Researcher: How does a nanobody grip a site made mostly of loops, where greasy side chains sit among positive charges and backbone groups that can take hydrogen bonds? The target is Death-associated inhibitor of apoptosis 2-like, from Protostomia.

Target sequence: MILLEKLASLEEENRALKDARSCKVCMRREAVITFLPCGHLATCQYCAPAFRRCIICRKRITAINRIVLA

Starting nanobody: QVQLVESGGGLVQPRGSLRLSCAASGFTSSIILISWYRQAPGKEREMVSTIAIEEDFINYSDSVKGRFTISRDNAKNTVYLHMNSLKPEDTAVYYCNALTEYGRPWGQGTQVTVSS

A model of the two together, with the target as the first chain:
Amino acid sequence: MILLEKLASLEEENRALKDARSCKVCMRREAVITFLPCGHLATCQYCAPAFRRCIICRKRITAINRIVLA
Amino acid sequence: QVQLVESGGGLVQPRGSLRLSCAASGFTSSIILISWYRQAPGKEREMVSTIAIEEDFINYSDSVKGRFTISRDNAKNTVYLHMNSLKPEDTAVYYCNALTEYGRPWGQGTQVTVSS
């Protein structure tokens, strides 16, 4: 009973952490593209080209920086 | 705040068609994109299709590409999912979701059942 509640809470926290790191458009791949000049890490490489404004702060995107993950 | 209401679900035969609607209300100017998701019994919720409100961006999952079409009517604050060539595997609760400046609200869902 207490163990089942703790397991459910940990699973919910894990899901929230995965969602926080995910591309905000597709929610399927990790976010690896930082929009410049605002600096927000928001999308995967496949979703980024669709947007002219940052989907987090609405500032115009003038460049992108791709974060290389190990 | 943004509220989403799905409609148009029902029982349909294989190879049939349905049109789902996602009607948005409230602070709809904050909506950046609308997505359709679905969840079948015993499965995780999966993205079906996404459309941006200002940009020319449309995306489909591989499982529905070529059969489903997403469109928008910004004057009505409504996004449509046109589902053609339906299969029993498309049976699920379909949810719309909005990415907004202030959060990511979900609708309550609409049931689509494709008879086997």
């Amino acid at each position: 009973m207490i163990l089942l509640e703790k397991l459910a809470s940990l699973e919910e926290e894990n899901r929230a952490l995965k969602d926080a790191r995910s591309c905000k458009v597709c929610m399927r791949r990790e976010a690896v593209i930082t929009f410049l000049p605002c600096g927000h890490l928001a999308t995967c490489q496949y979703c980024a080209p669709a947007f002219r404004r940052c989907i987090i702060c609405r500032k115009r995107i003038t460049a992108i920086n791709r974060i290389v993950l190990a | 705040q943004v509220q989403l209401v799905e409609s148009g679900g029902g029982l349909v035969q294989p190879r049939g068609s349905l049109r789902l609607s996602c009607a948005a209300s409230g602070f709809t100017s904050s909506i950046i994109l609308i997505s359709w998701y679905r969840q079948a019994p015993g499965k995780e919720r999966e993205m079906v299709s996404t459309i941006a409100i200002e940009e020319d961006f449309i995306n489909y999952s591989d499982s529905v590409k070529g059969r489903f079409t997403i469109s928008r009517d910004n004057a009505k604050n409504t996004v449509y999912l046109h589902m053609n060539s339906l299969k029993p595997e498309d049976t699920a609760v379909y949810y719309c979701n909005a990415l907004t400046e202030y959060g990511r609200p979900w609708g309550q869902g609409t049931q689509v059942t494709v008879s086997s």

Modeller: Every structure and binding outcome here is a computed prediction, not a measurement. Numbering is sequential along each chain, with no antibody scheme. Each mutant is built on and compared with the baseline, the best design so far.

Researcher: Would you expect E101R+R104K to loosen the binder's hold?

Modeller: Yes, the predicted hold loosens. In the binder's CDR3 loop, Glu101 forms a salt bridge with target Arg58, while Arg104 hydrogen-bonds to target Lys24's backbone and rests on target Met27. The mutant has no reliable pose, but Arg101 may repel target Arg58, and lysine may lack arginine's reach.

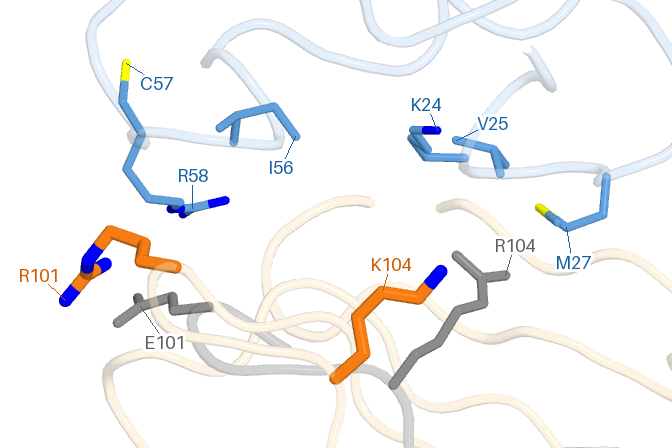
E101R+R104K near target Lys24, Met27 and Arg58, with old side chains gray, new ones orange and target residues blue. In every panel, a dashed line is a polar contact in that particular model; the discussion ignores those that don't recur across predictions.

Researcher: Is E55N+E101D a gain, a loss or neutral for binding?

Modeller: A predicted loss. Binder Glu55, in CDR2, lies against target Ala50 and Phe51. Both swaps shorten side chains, so Asp101 might fall short of target Arg58 despite keeping its charge. The new contacts are uncertain.

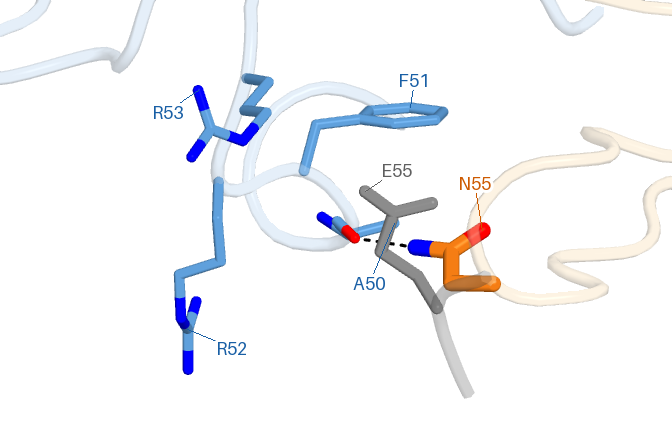
E55N beside target Ala50 and Phe51.

Researcher: If F57S+R104S were the only difference, would binding stay the same?

Modeller: No, it is expected to decrease. Binder Phe57, in CDR2, covers target Val25, Cys47 and Ala50. This mutant cannot be placed confidently, but small serines probably give up both that nonpolar cover and binder Arg104's contacts.

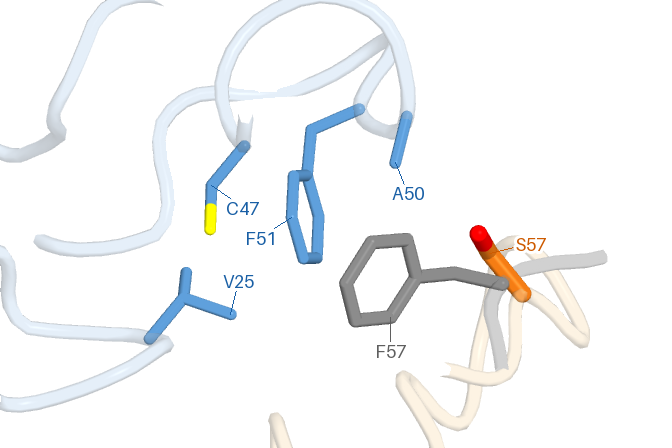
F57S laid onto the baseline pose, near target Val25, Cys47 and Ala50.

Researcher: Does the nanobody bind better with E55Y+E101W?

Modeller: No, it is predicted to bind worse. Two rings replace the glutamates facing target Phe51 and Arg58, removing a salt bridge. They may fit poorly, though there is no dependable pose to show it.

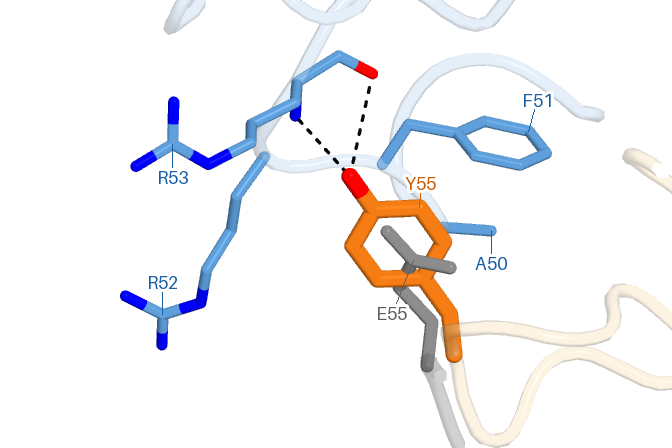
E55Y near target Phe51, Arg52 and Arg53.

Researcher: Should F57V+R104W loosen the grip?

Modeller: Yes, the modelled grip loosens, and the arrangement is unclear. Valine offers target Val25 and Ala50 less surface than phenylalanine, and tryptophan may be unable to copy arginine's hydrogen bond to target Lys24.

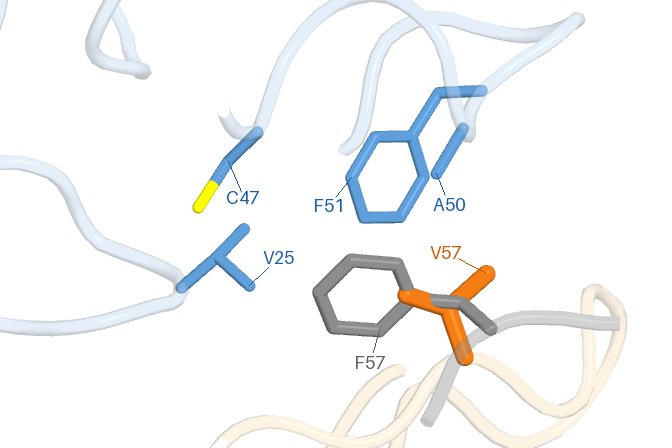
F57V facing target Val25, Cys47 and Ala50.

Researcher: How would you label F57Y+E101I: gain, loss or neutral?

Modeller: A predicted gain, and both swaps enter the baseline. Binder Tyr57 keeps a ring against target Val25 and Ala50, and meets target Phe51 instead of Cys47. Binder Ile101 still leans on target Arg58 without the salt bridge, so that charge pair appears dispensable. Neither swap can take sole credit.

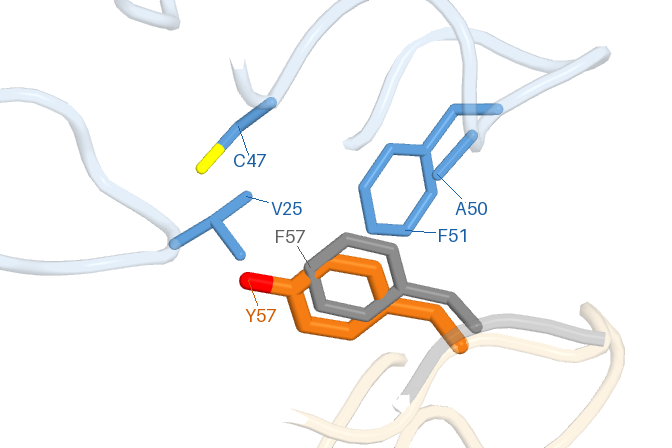
F57Y among target Val25, Cys47, Ala50 and Phe51.

Researcher: With only I32D+E55W added, would binding hold steady?

Modeller: No, computed binding falls sharply. Binder Ile32, in CDR1, contacts target Ile55, and binder Glu55 contacts target Phe51. No trustworthy pose emerges, but a charge beside a greasy side chain could be costly, as could tryptophan's bulk.

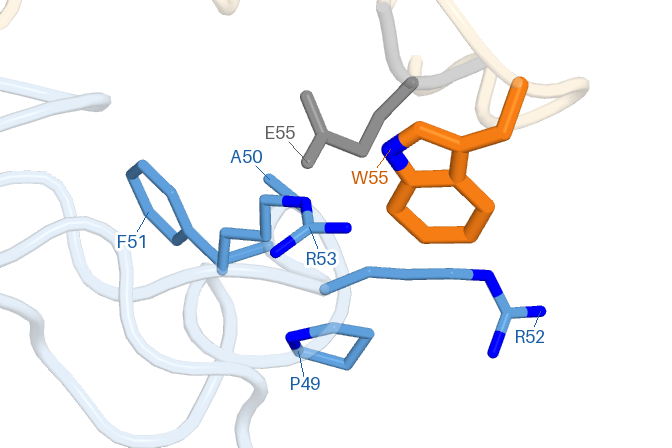
E55W alongside target Ala50, Phe51 and Arg53.

Researcher: Is binding better with I32R+Y57G?

Modeller: No, the prediction is worse, with the new contacts unresolved. Arginine brings a charge near target Ile55, while glycine removes the ring covering target Val25, Ala50 and Phe51, a plausible cause of the loss.

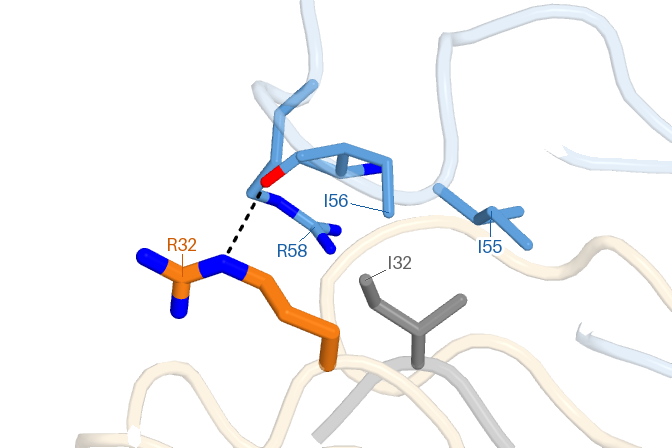
I32R near target Ile55, Ile56 and Arg58.

Researcher: Would S30A+E55W weaken the hold?

Modeller: Yes, it is predicted to weaken. Binder Ser30, in CDR1, only grazes target Arg58, and the mutant's placement is uncertain. Trp55 again accompanies a loss, hinting at a poor fit beside target Phe51, though it is not isolated.

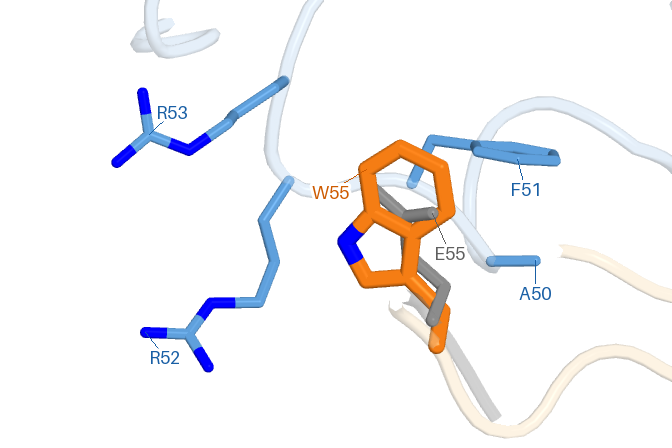
E55W overlaid on the baseline pose, near target Phe51 and Arg53.

Researcher: Gain, loss or neutral for S29Y+E54Q?

Modeller: A computed loss. In the baseline, target Arg58 is held by a backbone hydrogen bond from CDR1's Ser29 and a salt bridge from CDR2's Glu54. Tyr29 makes no lasting contact, and uncharged Gln54 merely brushes that arginine. Losing these links probably explains the drop.

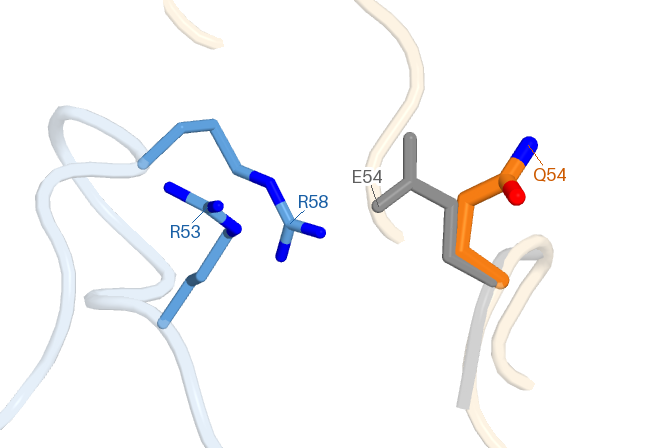
E54Q with target Arg53 and Arg58.

Researcher: If S29T+Y57K were the only change, would binding be unaffected?

Modeller: No, predicted binding decreases, with no convincing pose. Threonine might disturb the backbone bond to target Arg58, and lysine puts a flexible, charged chain where a ring covers the target's nonpolar patch.

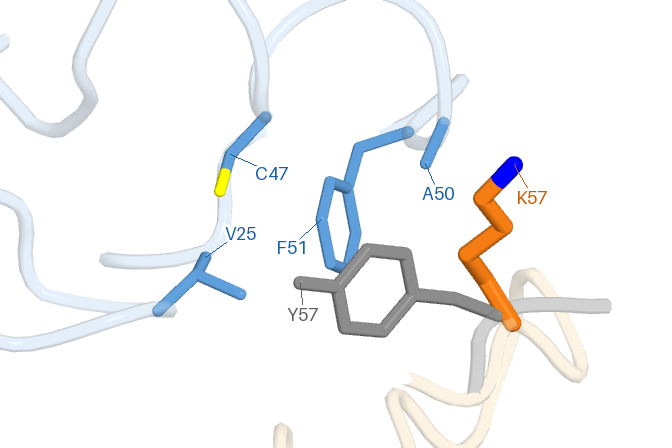
Y57K laid onto the baseline pose, by target Val25, Ala50 and Phe51.

Researcher: Does I32R+S35N improve binding?

Modeller: No, it is predicted to be about the same, so neither swap is kept. Binder Arg32 lies along target Ile55 and Arg58 and hydrogen-bonds to the backbone of target Ile55 and Ile56. In CDR1, Asn35 bonds to target Val25's backbone, where serine has no steady contact. Binder Met47 and Glu54 also gain packing on target Arg28 and Arg58, respectively. The contacts do not explain why this brings no gain.

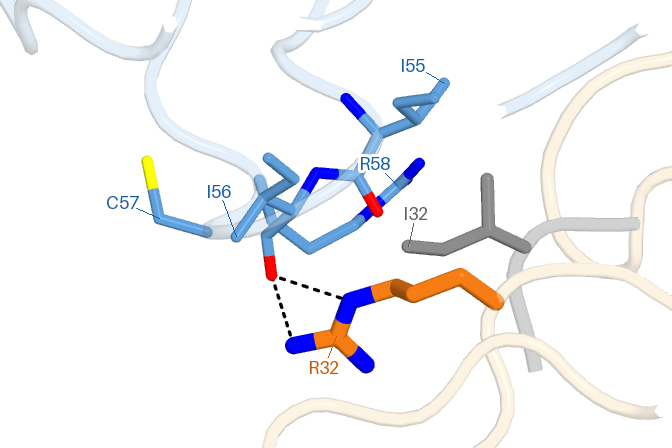
I32R beside target Ile55, Ile56, Cys57 and Arg58.

Researcher: Would you expect I32T+E55Q to loosen the hold?

Modeller: No, the predicted hold tightens greatly, and this becomes the baseline. Binder Thr32 keeps the contact with target Ile55, adds a hydrogen bond to its backbone and touches target Arg58. Binder Gln55 stays on target Phe51, reaches target Arg53 and bonds to the backbone of target Arg52 and Arg53. Threonine's hydroxyl and glutamine's amide can donate hydrogen bonds, unlike the old side chains. Together they seem to outweigh the loss of binder Glu54's salt bridge.

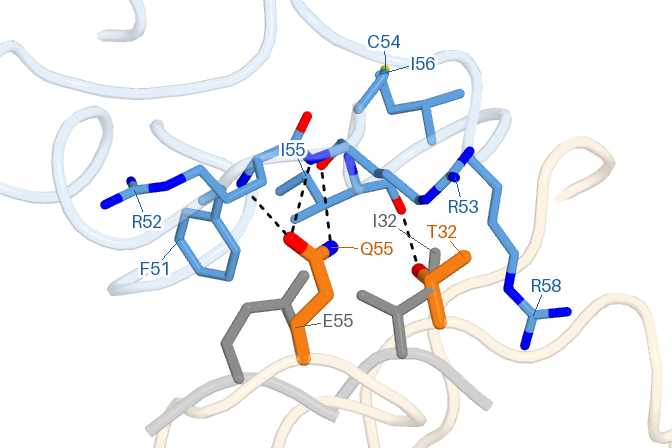
I32T+E55Q with target Phe51, Arg52, Arg53, Ile55 and Arg58.

Researcher: Would you call L33R+Y57R a gain, a loss or neutral?

Modeller: A large predicted loss. Binder Leu33, in CDR1, joins Tyr57 against target Val25. The mutant's geometry is unreliable, but two arginines probably suit neither that greasy patch nor its positive surroundings.

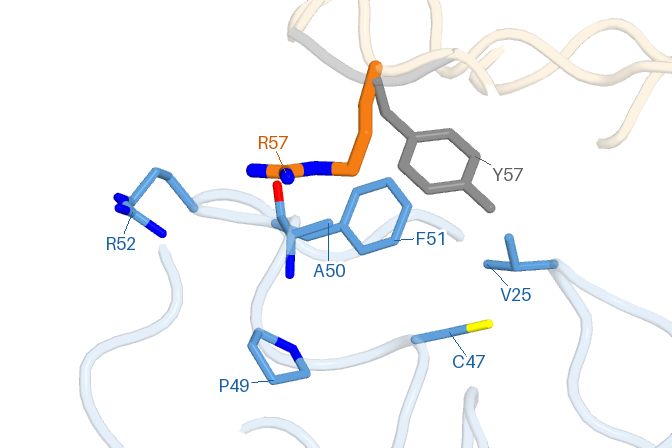
Y57R superimposed on the baseline pose, near target Val25, Phe51 and Arg52.

Researcher: With S29A+I53V as the sole difference, would binding remain the same?

Modeller: Yes, roughly the same by prediction, so the baseline stands. Binder Ala29 keeps the backbone bond to target Arg58, which apparently needs no serine hydroxyl. In CDR2, Val53 skims that arginine just as isoleucine does. Binder Glu54 regains its salt bridge with no clear benefit.

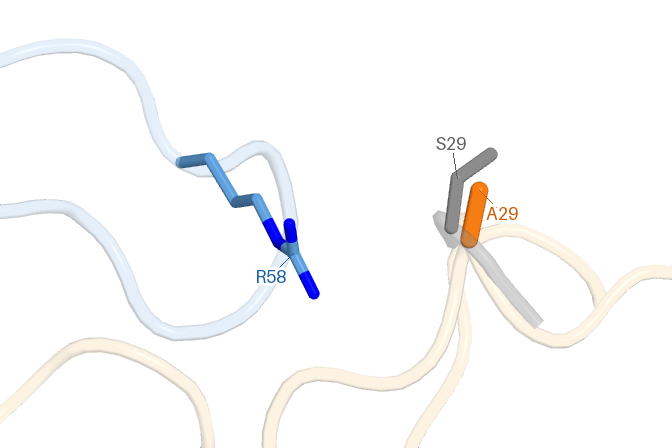
S29A next to target Arg58.

Researcher: Does it bind better with E54W+I101Q?

Modeller: Yes, modelled binding improves, and both swaps carry forward. Binder Glu54 has no stable contact in the baseline, whereas Trp54 lies against target Arg58, and aromatic rings pair well with arginine. Binder position 101 goes from packing on target Cys57 to grazing target Ile56. Elsewhere, binder Leu33 gains target Ile55, and binder Ile31 loses its backbone bond to target Arg58. The ring is a plausible contributor, but the swaps cannot be separated.

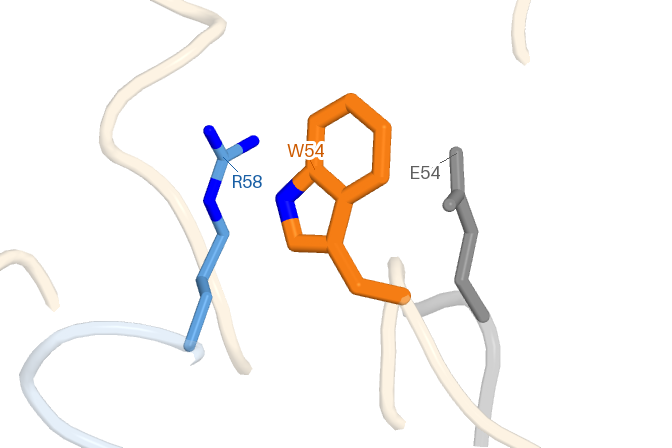
E54W beside target Arg58.

Researcher: Should L33F+D56N loosen the grip?

Modeller: Yes, the predicted grip is far looser. Binder Phe33 keeps target Val25 and Ile55 and adds target Phe51. However, CDR2's Asn56 loses aspartate's faint touch on target Ala50, and binder Ser29 loses its bond to target Arg58. The larger ring may shift CDR1, though these contacts hardly account for so large a drop.

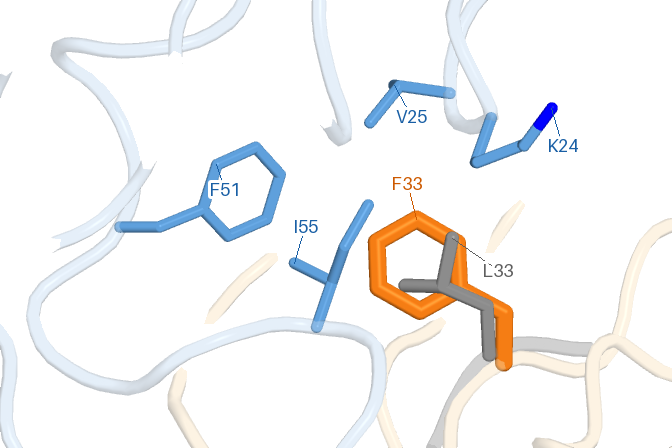
L33F among target Val25, Phe51 and Ile55.

Researcher: Which design comes out best overall?

Modeller: The one carrying I32T+E54W+E55Q+F57Y+I101Q's glutamine in place of the original Glu101. It is predicted to bind far better than the start, with moderate confidence in its interface.

Final sequence: QVQLVESGGGLVQPRGSLRLSCAASGFTSSITLISWYRQAPGKEREMVSTIAIWQDYINYSDSVKGRFTISRDNAKNTVYLHMNSLKPEDTAVYYCNALTQYGRPWGQGTQVTVSS

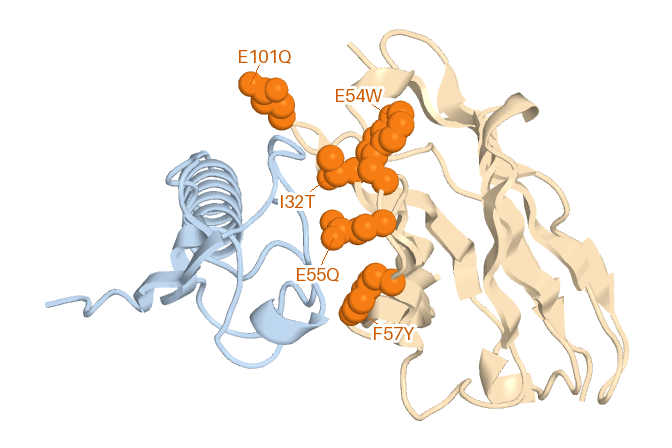
The final complex, with the target pale blue, the binder pale orange and side chains that differ from the start as orange spheres.

Researcher: What does this target want from a binder?

Modeller: The predictions favor nonpolar cover over target Val25, Ala50, Phe51 and Ile55, supplied by an aromatic ring at binder position 57 and leucines at 33 and 99. Around that, they favor side chains that both pack and hydrogen-bond to the target's backbone: Thr32, Gln55 and Arg104. Target Arg58 is met by binder Trp54's ring and Ser29's backbone, with no salt bridge required.

They disfavor mutants with small or positive residues at binder position 57, bulky rings at 55, arginine or phenylalanine at 33, aspartate at 32, or a replacement for Arg104. Since the swaps come in pairs, each preference is an inference, and extra contacts alone do not guarantee better predicted binding.